Client: My target is an XRE family transcriptional regulator from Bacillales, possibly just one domain: MRKIRNNLKSLLESKGWEQKKLSEVTGIREATISDMCRNINKMYSRQVLEKIADALEIDDINKIIEIENG

My starting antibody Fv is: VH: EVQLVESGPALVKPTQTLTLTCSFSGFSLSEKGVAISWIRQPPGKALEWLALIRHLVPKDYITYSSSLKTRLTISKDTSKSQVVLTMTNMDPVDTATYYCARTVHDPSSDSRIFDLWGRGTLVTVSS VL: QPVLTQPPSASGTPGQRVTISCSGSSSNIGKIAVSWYQQVPGTAPKLLIYGNNKRPSGVPDRFSGSKSATSASLAISGLQSEDEADYYCAANDSSYADAIVFGGGTKLTVL

Modelled complex:
């Protein structure tokens, strides 16, 4: 069964970013970012994903969200 | 013409605050992947990165050298094509040539590079 | 102290191949591409190599770069007298909040 997960925790770790920094520059609530890093969100808004992509300079959505068991 | 020019005082007394302005032309900070950094080089010594500012909404992405973070503030004025650096509590060891540089993100390698440098401005800190 | 380690000097004679090393760590060169800058004395640095091994327009193909594990190397083949300069490697570093770090610089002398 295919499952969707996000890679935000590993992305922040690899780039040396704190969750608070991402919250400040994107306007996304710290709680939302924390929940994403724990992979507990059931939904991802388009705007949230676009703001994260801009901040972390990511052009490939599969670096942010992916299908785990393809 | 794509260029950057540093301006500010040539001489600063110890404990004073240094203010440097980077005036740039031929590009915009709103362009994808574009940022401005400040780098310094004491006479005869290595390059040292100080700060970076990149345009984001609602707040700019700003990062500082960890060792100098409490002394540095970087800001921009997009309408004037300027970036301003302030550094508090200057000391003779801060004597250096200060450069501003265009910093671009290379998406293929996910790295930041300084593809265009100003000529630099020498700041001497002495009593 | 610089985060990236370079030999303080290097030398060669015209026509030779010279290499300059840059040693980093898993938080920088180990994950992030290296760039190299040439600084002729009295002038601002100039981008020489980016993306480990790419040359911007106007840089001769006798300059090349490579990376292995946490180390990078700049090679200059067909050494010329105008190559006498200081050379700096640089990379982002995740352990410094994605700050940019430079090597200590290598002074290249052409004998």
């Amino acid at each position: 069964m295919r499952k969707i997960r996000n890679n935000l925790k590993s992305l922040l770790e690899s780039k040396g970013w704190e969750q608070k920094k991402l919250s400040e520059v994107t306007g996304i609530r710290e709680a939302t970012i924390s929940d994403m890093c724990r992979n507990i969100n059931k939904m991802y808004s388009r705007q949230v994903l676009e703001k994260i992509a801009d901040a972390l300079e990511i052009d490939d959505i599969n670096k942010i969200i992916e299908i785990e068991n393809g | 013409e794509v260029q950057l020019v540093e301006s500010g005082p040539a001489l600063v007394k110890p404990t004073q605050t240094l203010t440097l302005t980077c005036s740039f032309s031929g590009f915009s900070l709103s362009e994808k992947g574009v940022a401005i950094s400040w780098i310094r080089q004491p006479p005869g010594k290595a390059l040292e990165w100080l700060a970076l500012i990149r345009h984001l909404v609602p707040k700019d992405y700003i990062t500082y050298s960890s060792s100098l973070k409490t002394r540095l503030t970087i800001s921009k004025d997009t309408s004037k094509s300027q970036v301003v650096l302030t550094m508090t509590n200057m000391d003779p060891v801060d004597t250096a040539t200060y450069y501003c540089a265009r910093t671009v993100h290379d998406p293929s390698s996910d790295s930041r590079i300084f593809d265009l440098w100003g000529r630099g401005t020498l700041v001497t800190v002495s009593s | 102290q610089p985060v990236l380690t370079q030999p303080p000097s290097a030398s060669g004679t015209p026509g030779q191949r010279v290499t300059i090393s840059c040693s980093g760590s898993s938080s920088n060169i180990g994950k992030i591409a290296v760039s190299w800058y040439q600084q002729v004395p009295g002038t601002a640095p100039k981008l020489l190599i980016y993306g480990n091994n790419k040359r911007p327009s106007g840089v001769p193909d006798r300059f090349s770069g490579s990376k292995s594990a946490t180390s990078a190397s700049l090679a200059i083949s067909g050494l010329q007298s105008e190559d006498e300069a200081d050379y700096y490697c640089a990379a982002n570093d995740s352990s410094y909040a994605d700050a940019i770090v430079f090597g200590g610089g290598t002074k290249l002398t052409v004998l």

Where is the site?

Consultant: It covers helical target residues E13 to K15, K21, E24 to T26, K51, D54 and A55, plus loop residues G16, W17, G27, E57 and D59. Numbering is sequential along each chain, including VH and VL. All structures and binding effects here are computed; none are measured.

Client: VH R112, in CDR-H3, forms a salt bridge with target E57. Does R to K at position 112 diminish binding?

Consultant: No, predicted binding is about the same. Lysine keeps the positive charge and the bridge. The starting sequence remains the working design, the baseline for each trial.

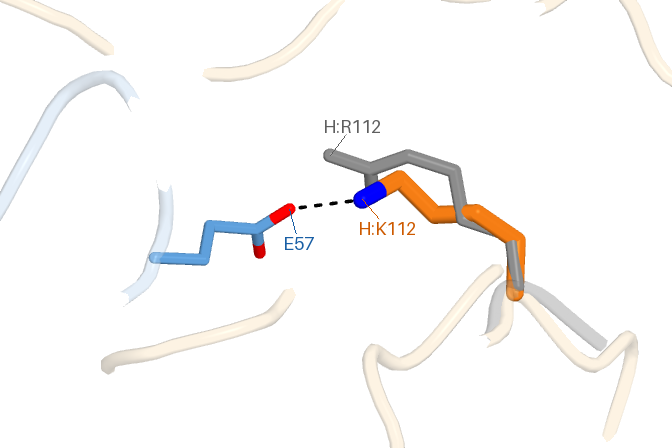
VH R to K at position 112 beside target E57, with the old side chain gray, the new orange and target residues blue. Here and below, any dashes link polar atoms that lie close in one sampled model; the discussion ignores those that don't recur across predictions.

Client: With R to G at that position, does binding go down?

Consultant: Yes, predicted binding drops sharply, and no reliable pose emerges. Glycine has no side chain to offer E57, which probably matters.

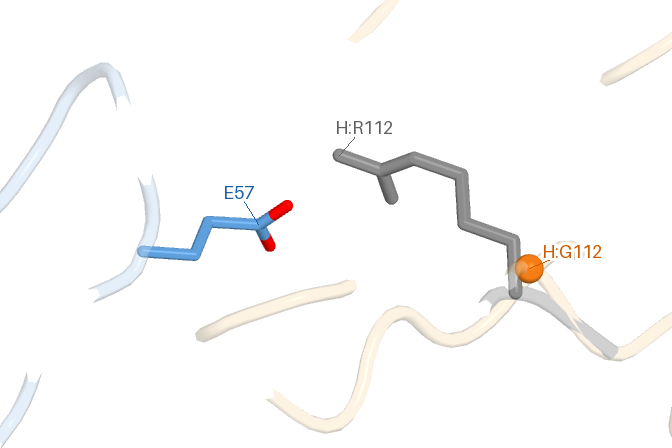
VH R to G at position 112, overlaid on the earlier pose, with target E57.

Client: Does R to I there tend to improve or spoil binding?

Consultant: It spoils it badly in the predictions, again leaving placement uncertain. Hydrophobic bulk apparently cannot replace a polar partner for the carboxylate.

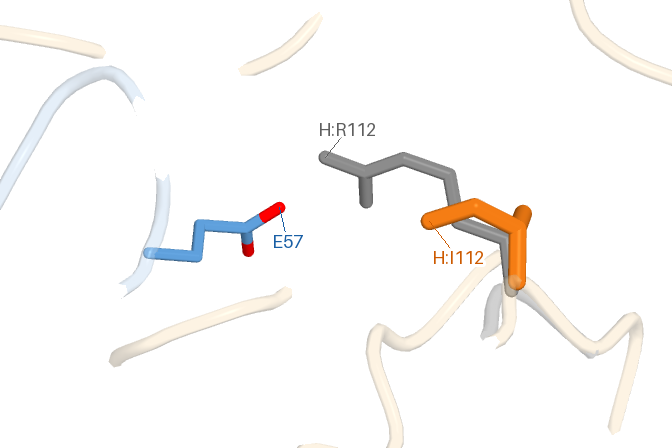
VH R to I at position 112, overlaid on the earlier pose, with target E57.

Client: VH S109 has no steady target contact. Is binding worse or better with S to T at position 109?

Consultant: Most likely neither, as modelled. Threonine also makes no lasting contact.

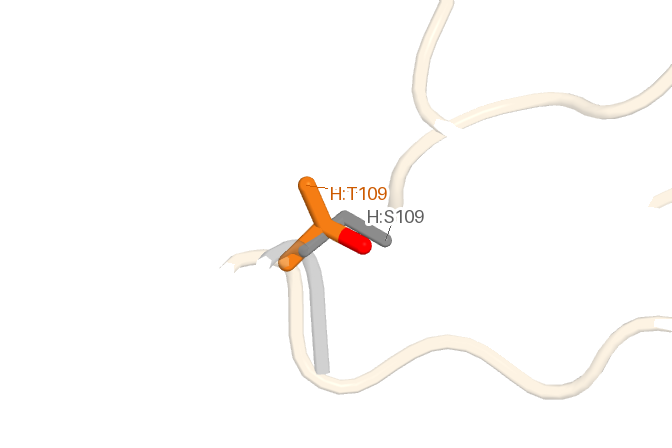
VH S to T at position 109, with no target residue close enough to draw.

Client: VH K59, in CDR-H2, rests against target E24. Briefly: K to A at position 59 and binding?

Consultant: Little predicted effect. Alanine only grazes target E24 and V25, so the long side chain seems dispensable.

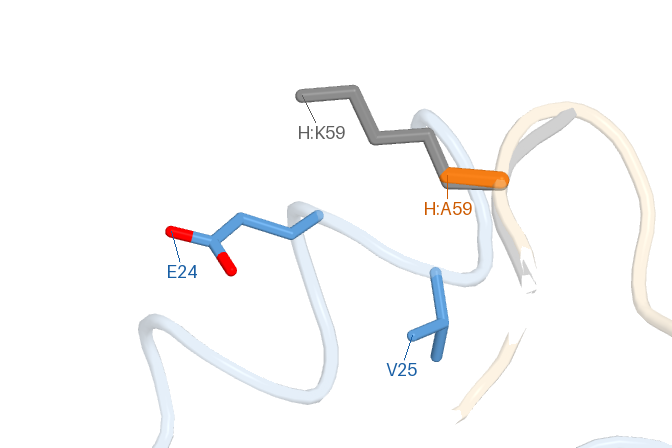
VH K to A at position 59, with target E24 and V25.

Client: VH R54 hydrogen-bonds to the backbone of target D54 and A55 and bridges to E57; VH D110 pairs with target K15. Do R to L at position 54 and D to G at position 110 together diminish binding?

Consultant: Yes, predicted binding is greatly diminished, with no dependable pose. Both mutations remove charged partners, so this trial cannot divide the blame.

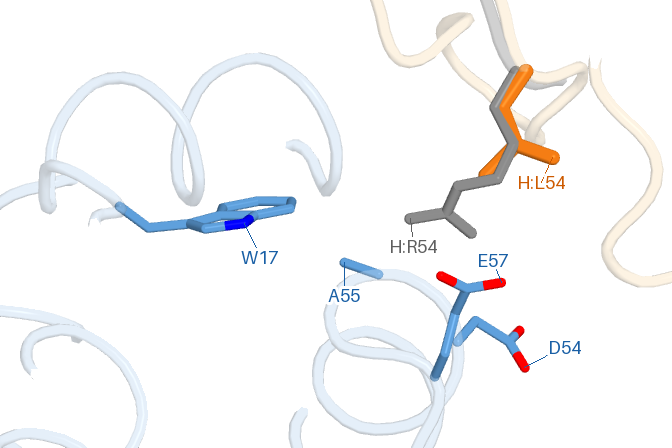
VH R to L at position 54, overlaid on the earlier pose, with target W17, D54, A55 and E57.

Client: VH L56 lies against target V25, D54 and A55, and VH Y61 against W17, K21 and V25. With L to R at position 56 and Y to F at position 61, does binding go down?

Consultant: Yes, steeply in the predictions, and the pose is unresolved. Arginine may suit the V25 and A55 patch poorly, but neither mutation is isolated.

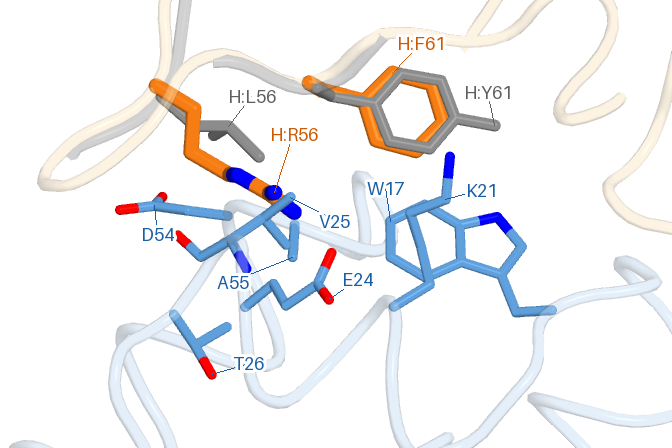
VH L to R at position 56 and Y to F at position 61, overlaid on the earlier pose, with target W17, K21, E24 to T26, D54 and A55.

Client: Does VH L to I at position 56, alone, improve or spoil binding?

Consultant: It is predicted to spoil it. Isoleucine keeps target V25 and A55 but loses D54. It branches nearer the backbone, so shape probably matters as well as hydrophobicity.

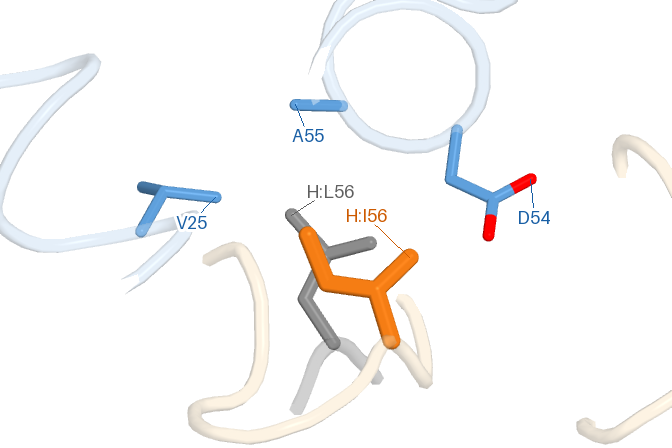
VH L to I at position 56, with target V25, D54 and A55.

Client: Returning to the arginine that holds target D54, A55 and E57, is binding worse or better with VH R to I at position 54?

Consultant: Much worse, by prediction, with no trustworthy pose. Isoleucine's side chain supplies neither charge nor hydrogen bonds, suggesting that arginine is an anchor.

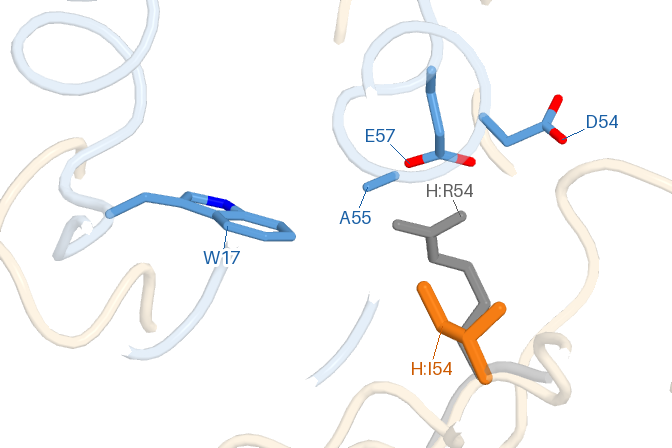
VH R to I at position 54, overlaid on the earlier pose, with target W17, D54, A55 and E57.

Client: VH P107 brushes target D59, while VH R112 bridges to E57. Briefly: P to H at position 107 plus R to H at position 112?

Consultant: Little predicted change. H107 hydrogen-bonds to D59 and H112 to E57, and VL D98 gains a backbone bond with target K15. Together these may offset the lost salt bridge.

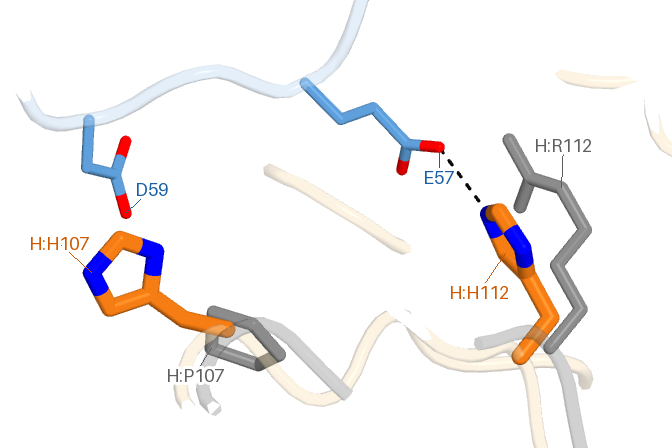
VH P to H at position 107 and R to H at position 112, with target E57 and D59.

Client: VH V57 grazes target V25, T26 and K51. Does V to N at position 57 diminish binding?

Consultant: No, predicted binding holds level. Its bond to K51 uses the backbone, which needs no particular side chain.

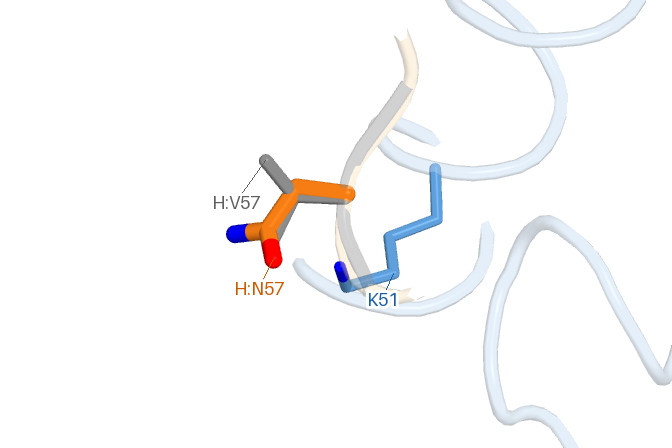
VH V to N at position 57, with target K51.

Client: VL Y96, in CDR-L3, has no steady contact. With Y to Q at position 96, plus VH R to K at position 112 opposite target E57, does binding go down?

Consultant: No, predicted binding goes up, and both mutations enter the working design. K112 keeps the bridge, and Q96 just reaches target G16. Lysine alone is neutral, which points to glutamine or the combination, though so faint a contact explains little.

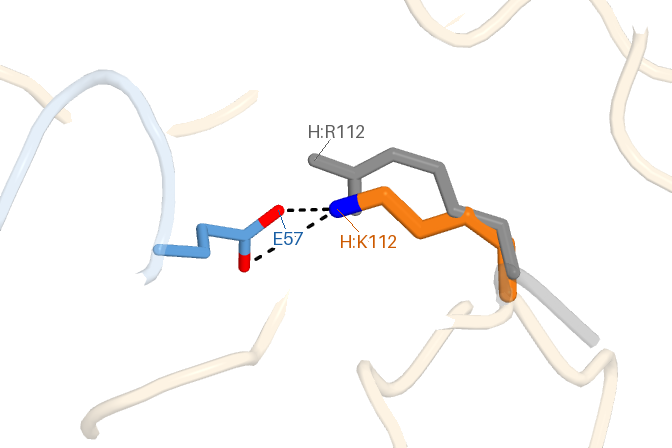
VH R to K at position 112, with target E57.

Client: VH V57 now skims target V25 and T26, and VH D60 skims V25. Do V to A at position 57 and D to L at position 60 improve or spoil binding?

Consultant: They spoil it severely in the predictions. Neither new residue holds a contact, and the pose shifts. Despite new contacts elsewhere, VH L56 loses target V25 and A55, and VH P58 loses T26. The original pair may support CDR-H2's shape.

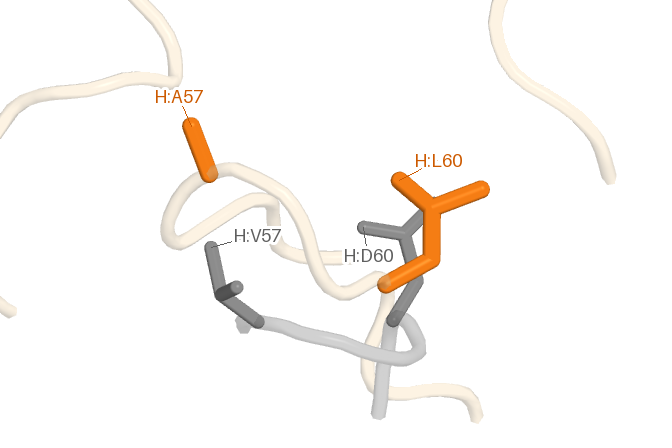
VH V to A at position 57 and D to L at position 60, with the old binder overlaid on the new pose.

Client: Is binding worse or better with just VH D to W at position 60, beside target V25?

Consultant: Worse, the predictions say. Tryptophan finds no steady contact, while VH P58 loses target T26 and G27, and VH K59 loses E24. A hydrophobic replacement may disturb the loop.

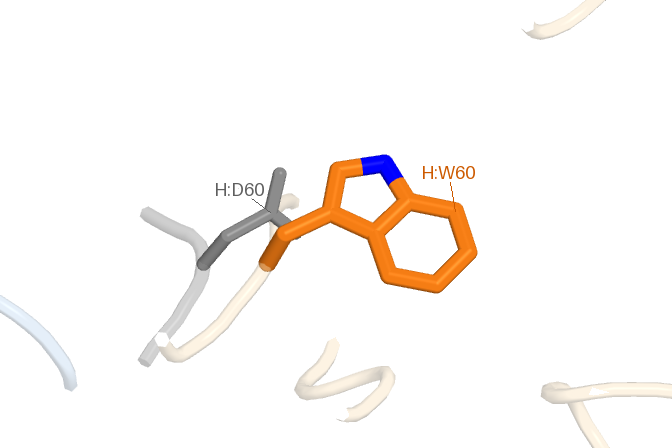
VH D to W at position 60, with no target residue close enough to draw.

Client: VH Y61 currently sits against target W17 and K21. Briefly: Y to S at position 61?

Consultant: It improves predicted binding and joins the working design. Serine only brushes W17, K21 and V25. VL S94 and D98 gain contacts with target K15, and D98 leaves the like-charged E57, although VL A97 loses W17. Removing the ring may let CDR-L3 settle better.

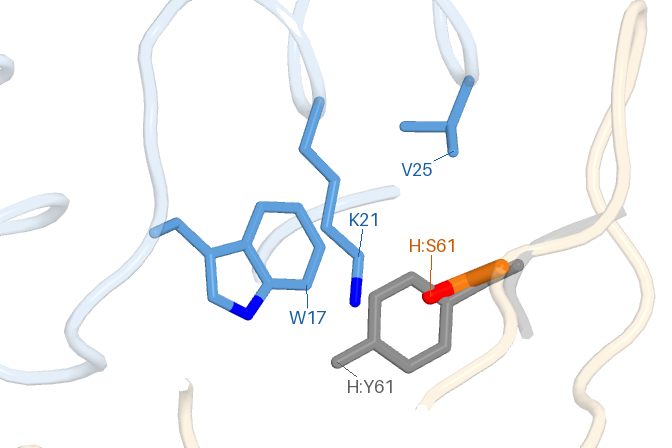
VH Y to S at position 61, with target W17, K21 and V25.

Client: VH L56 covers target V25, D54 and A55, and VL S94 touches K15. Do VH L to T at position 56 and VL S to D at position 94 diminish binding?

Consultant: Yes, predicted binding falls a long way. Threonine retains only V25, aspartate merely skims target E13 to G16, and VL D98 loses its packing against K15. The reduced contact echoes isoleucine at 56, but either mutation could be responsible.

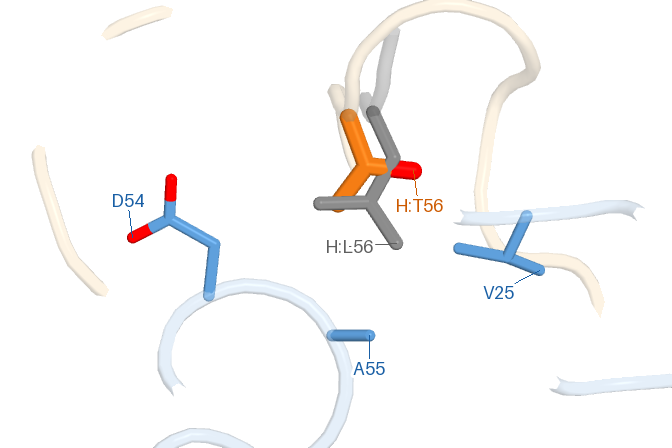
VH L to T at position 56, with target V25, D54 and A55.

Client: VL D93 has no steady target contact. With D to E at position 93, does binding go down?

Consultant: No, it is predicted to rise, and the working design takes this mutation. Glutamate makes no steady contact either. VL S94 and A97 form backbone hydrogen bonds with target G16, replacing CDR-L3's contacts with K15, and VH S61 hydrogen-bonds to target K21. The benefit seems indirect, perhaps through loop repositioning.

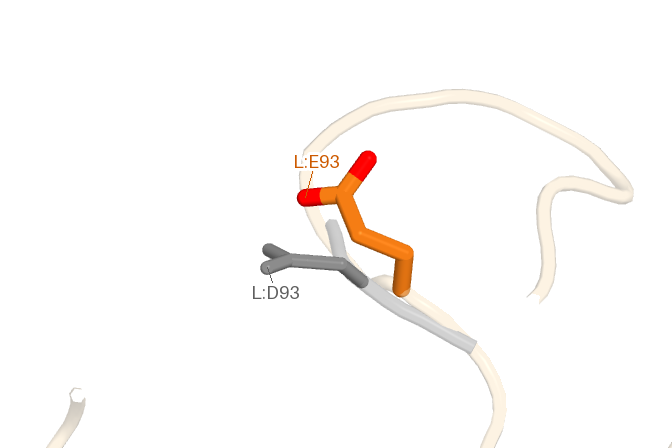
VL D to E at position 93, with no target residue close enough to draw.

Client: Which design is best overall?

Consultant: This latest one, carrying VH S61 and K112 with VL E93 and Q96. Its predicted binding is far better than at the start, and its interface is modelled confidently: VH: EVQLVESGPALVKPTQTLTLTCSFSGFSLSEKGVAISWIRQPPGKALEWLALIRHLVPKDSITYSSSLKTRLTISKDTSKSQVVLTMTNMDPVDTATYYCARTVHDPSSDSKIFDLWGRGTLVTVSS VL: QPVLTQPPSASGTPGQRVTISCSGSSSNIGKIAVSWYQQVPGTAPKLLIYGNNKRPSGVPDRFSGSKSATSASLAISGLQSEDEADYYCAANESSQADAIVFGGGTKLTVL

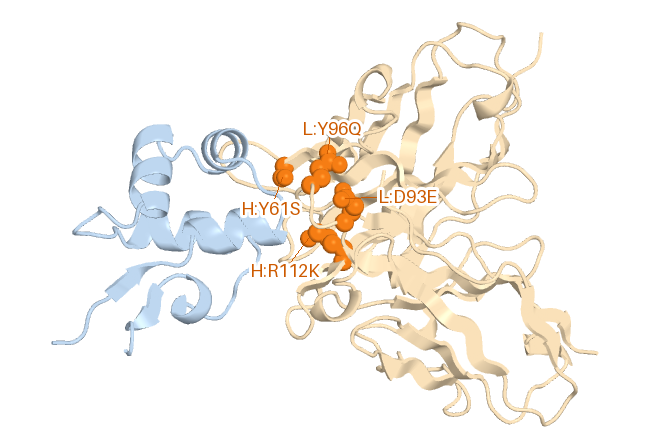
The final complex, with target pale blue, binder pale orange and mutated side chains as orange spheres.

Client: What does this target want from a binder?

Consultant: The predictions favor positive or hydrogen-bonding partners for target E57: arginine at VH 54, and lysine or arginine at VH 112, where histidine is tolerated alongside H107. They favor leucine at VH 56 against target V25, D54 and A55, and small, polar serine at VH 61 near K21. Salt bridges from VH K32 to target D59 and VH D110 to target K15 persist, though neither is tested alone. In VL, they favor E93 and Q96, with the CDR-L3 backbone meeting target G16.

They argue against hydrophobic replacements at VH 54, 60 or 112, glycine at 112, and side chains that branch near the backbone at 56. Residues with little target contact deserve care too, since changing them can apparently move the loops that carry the interface.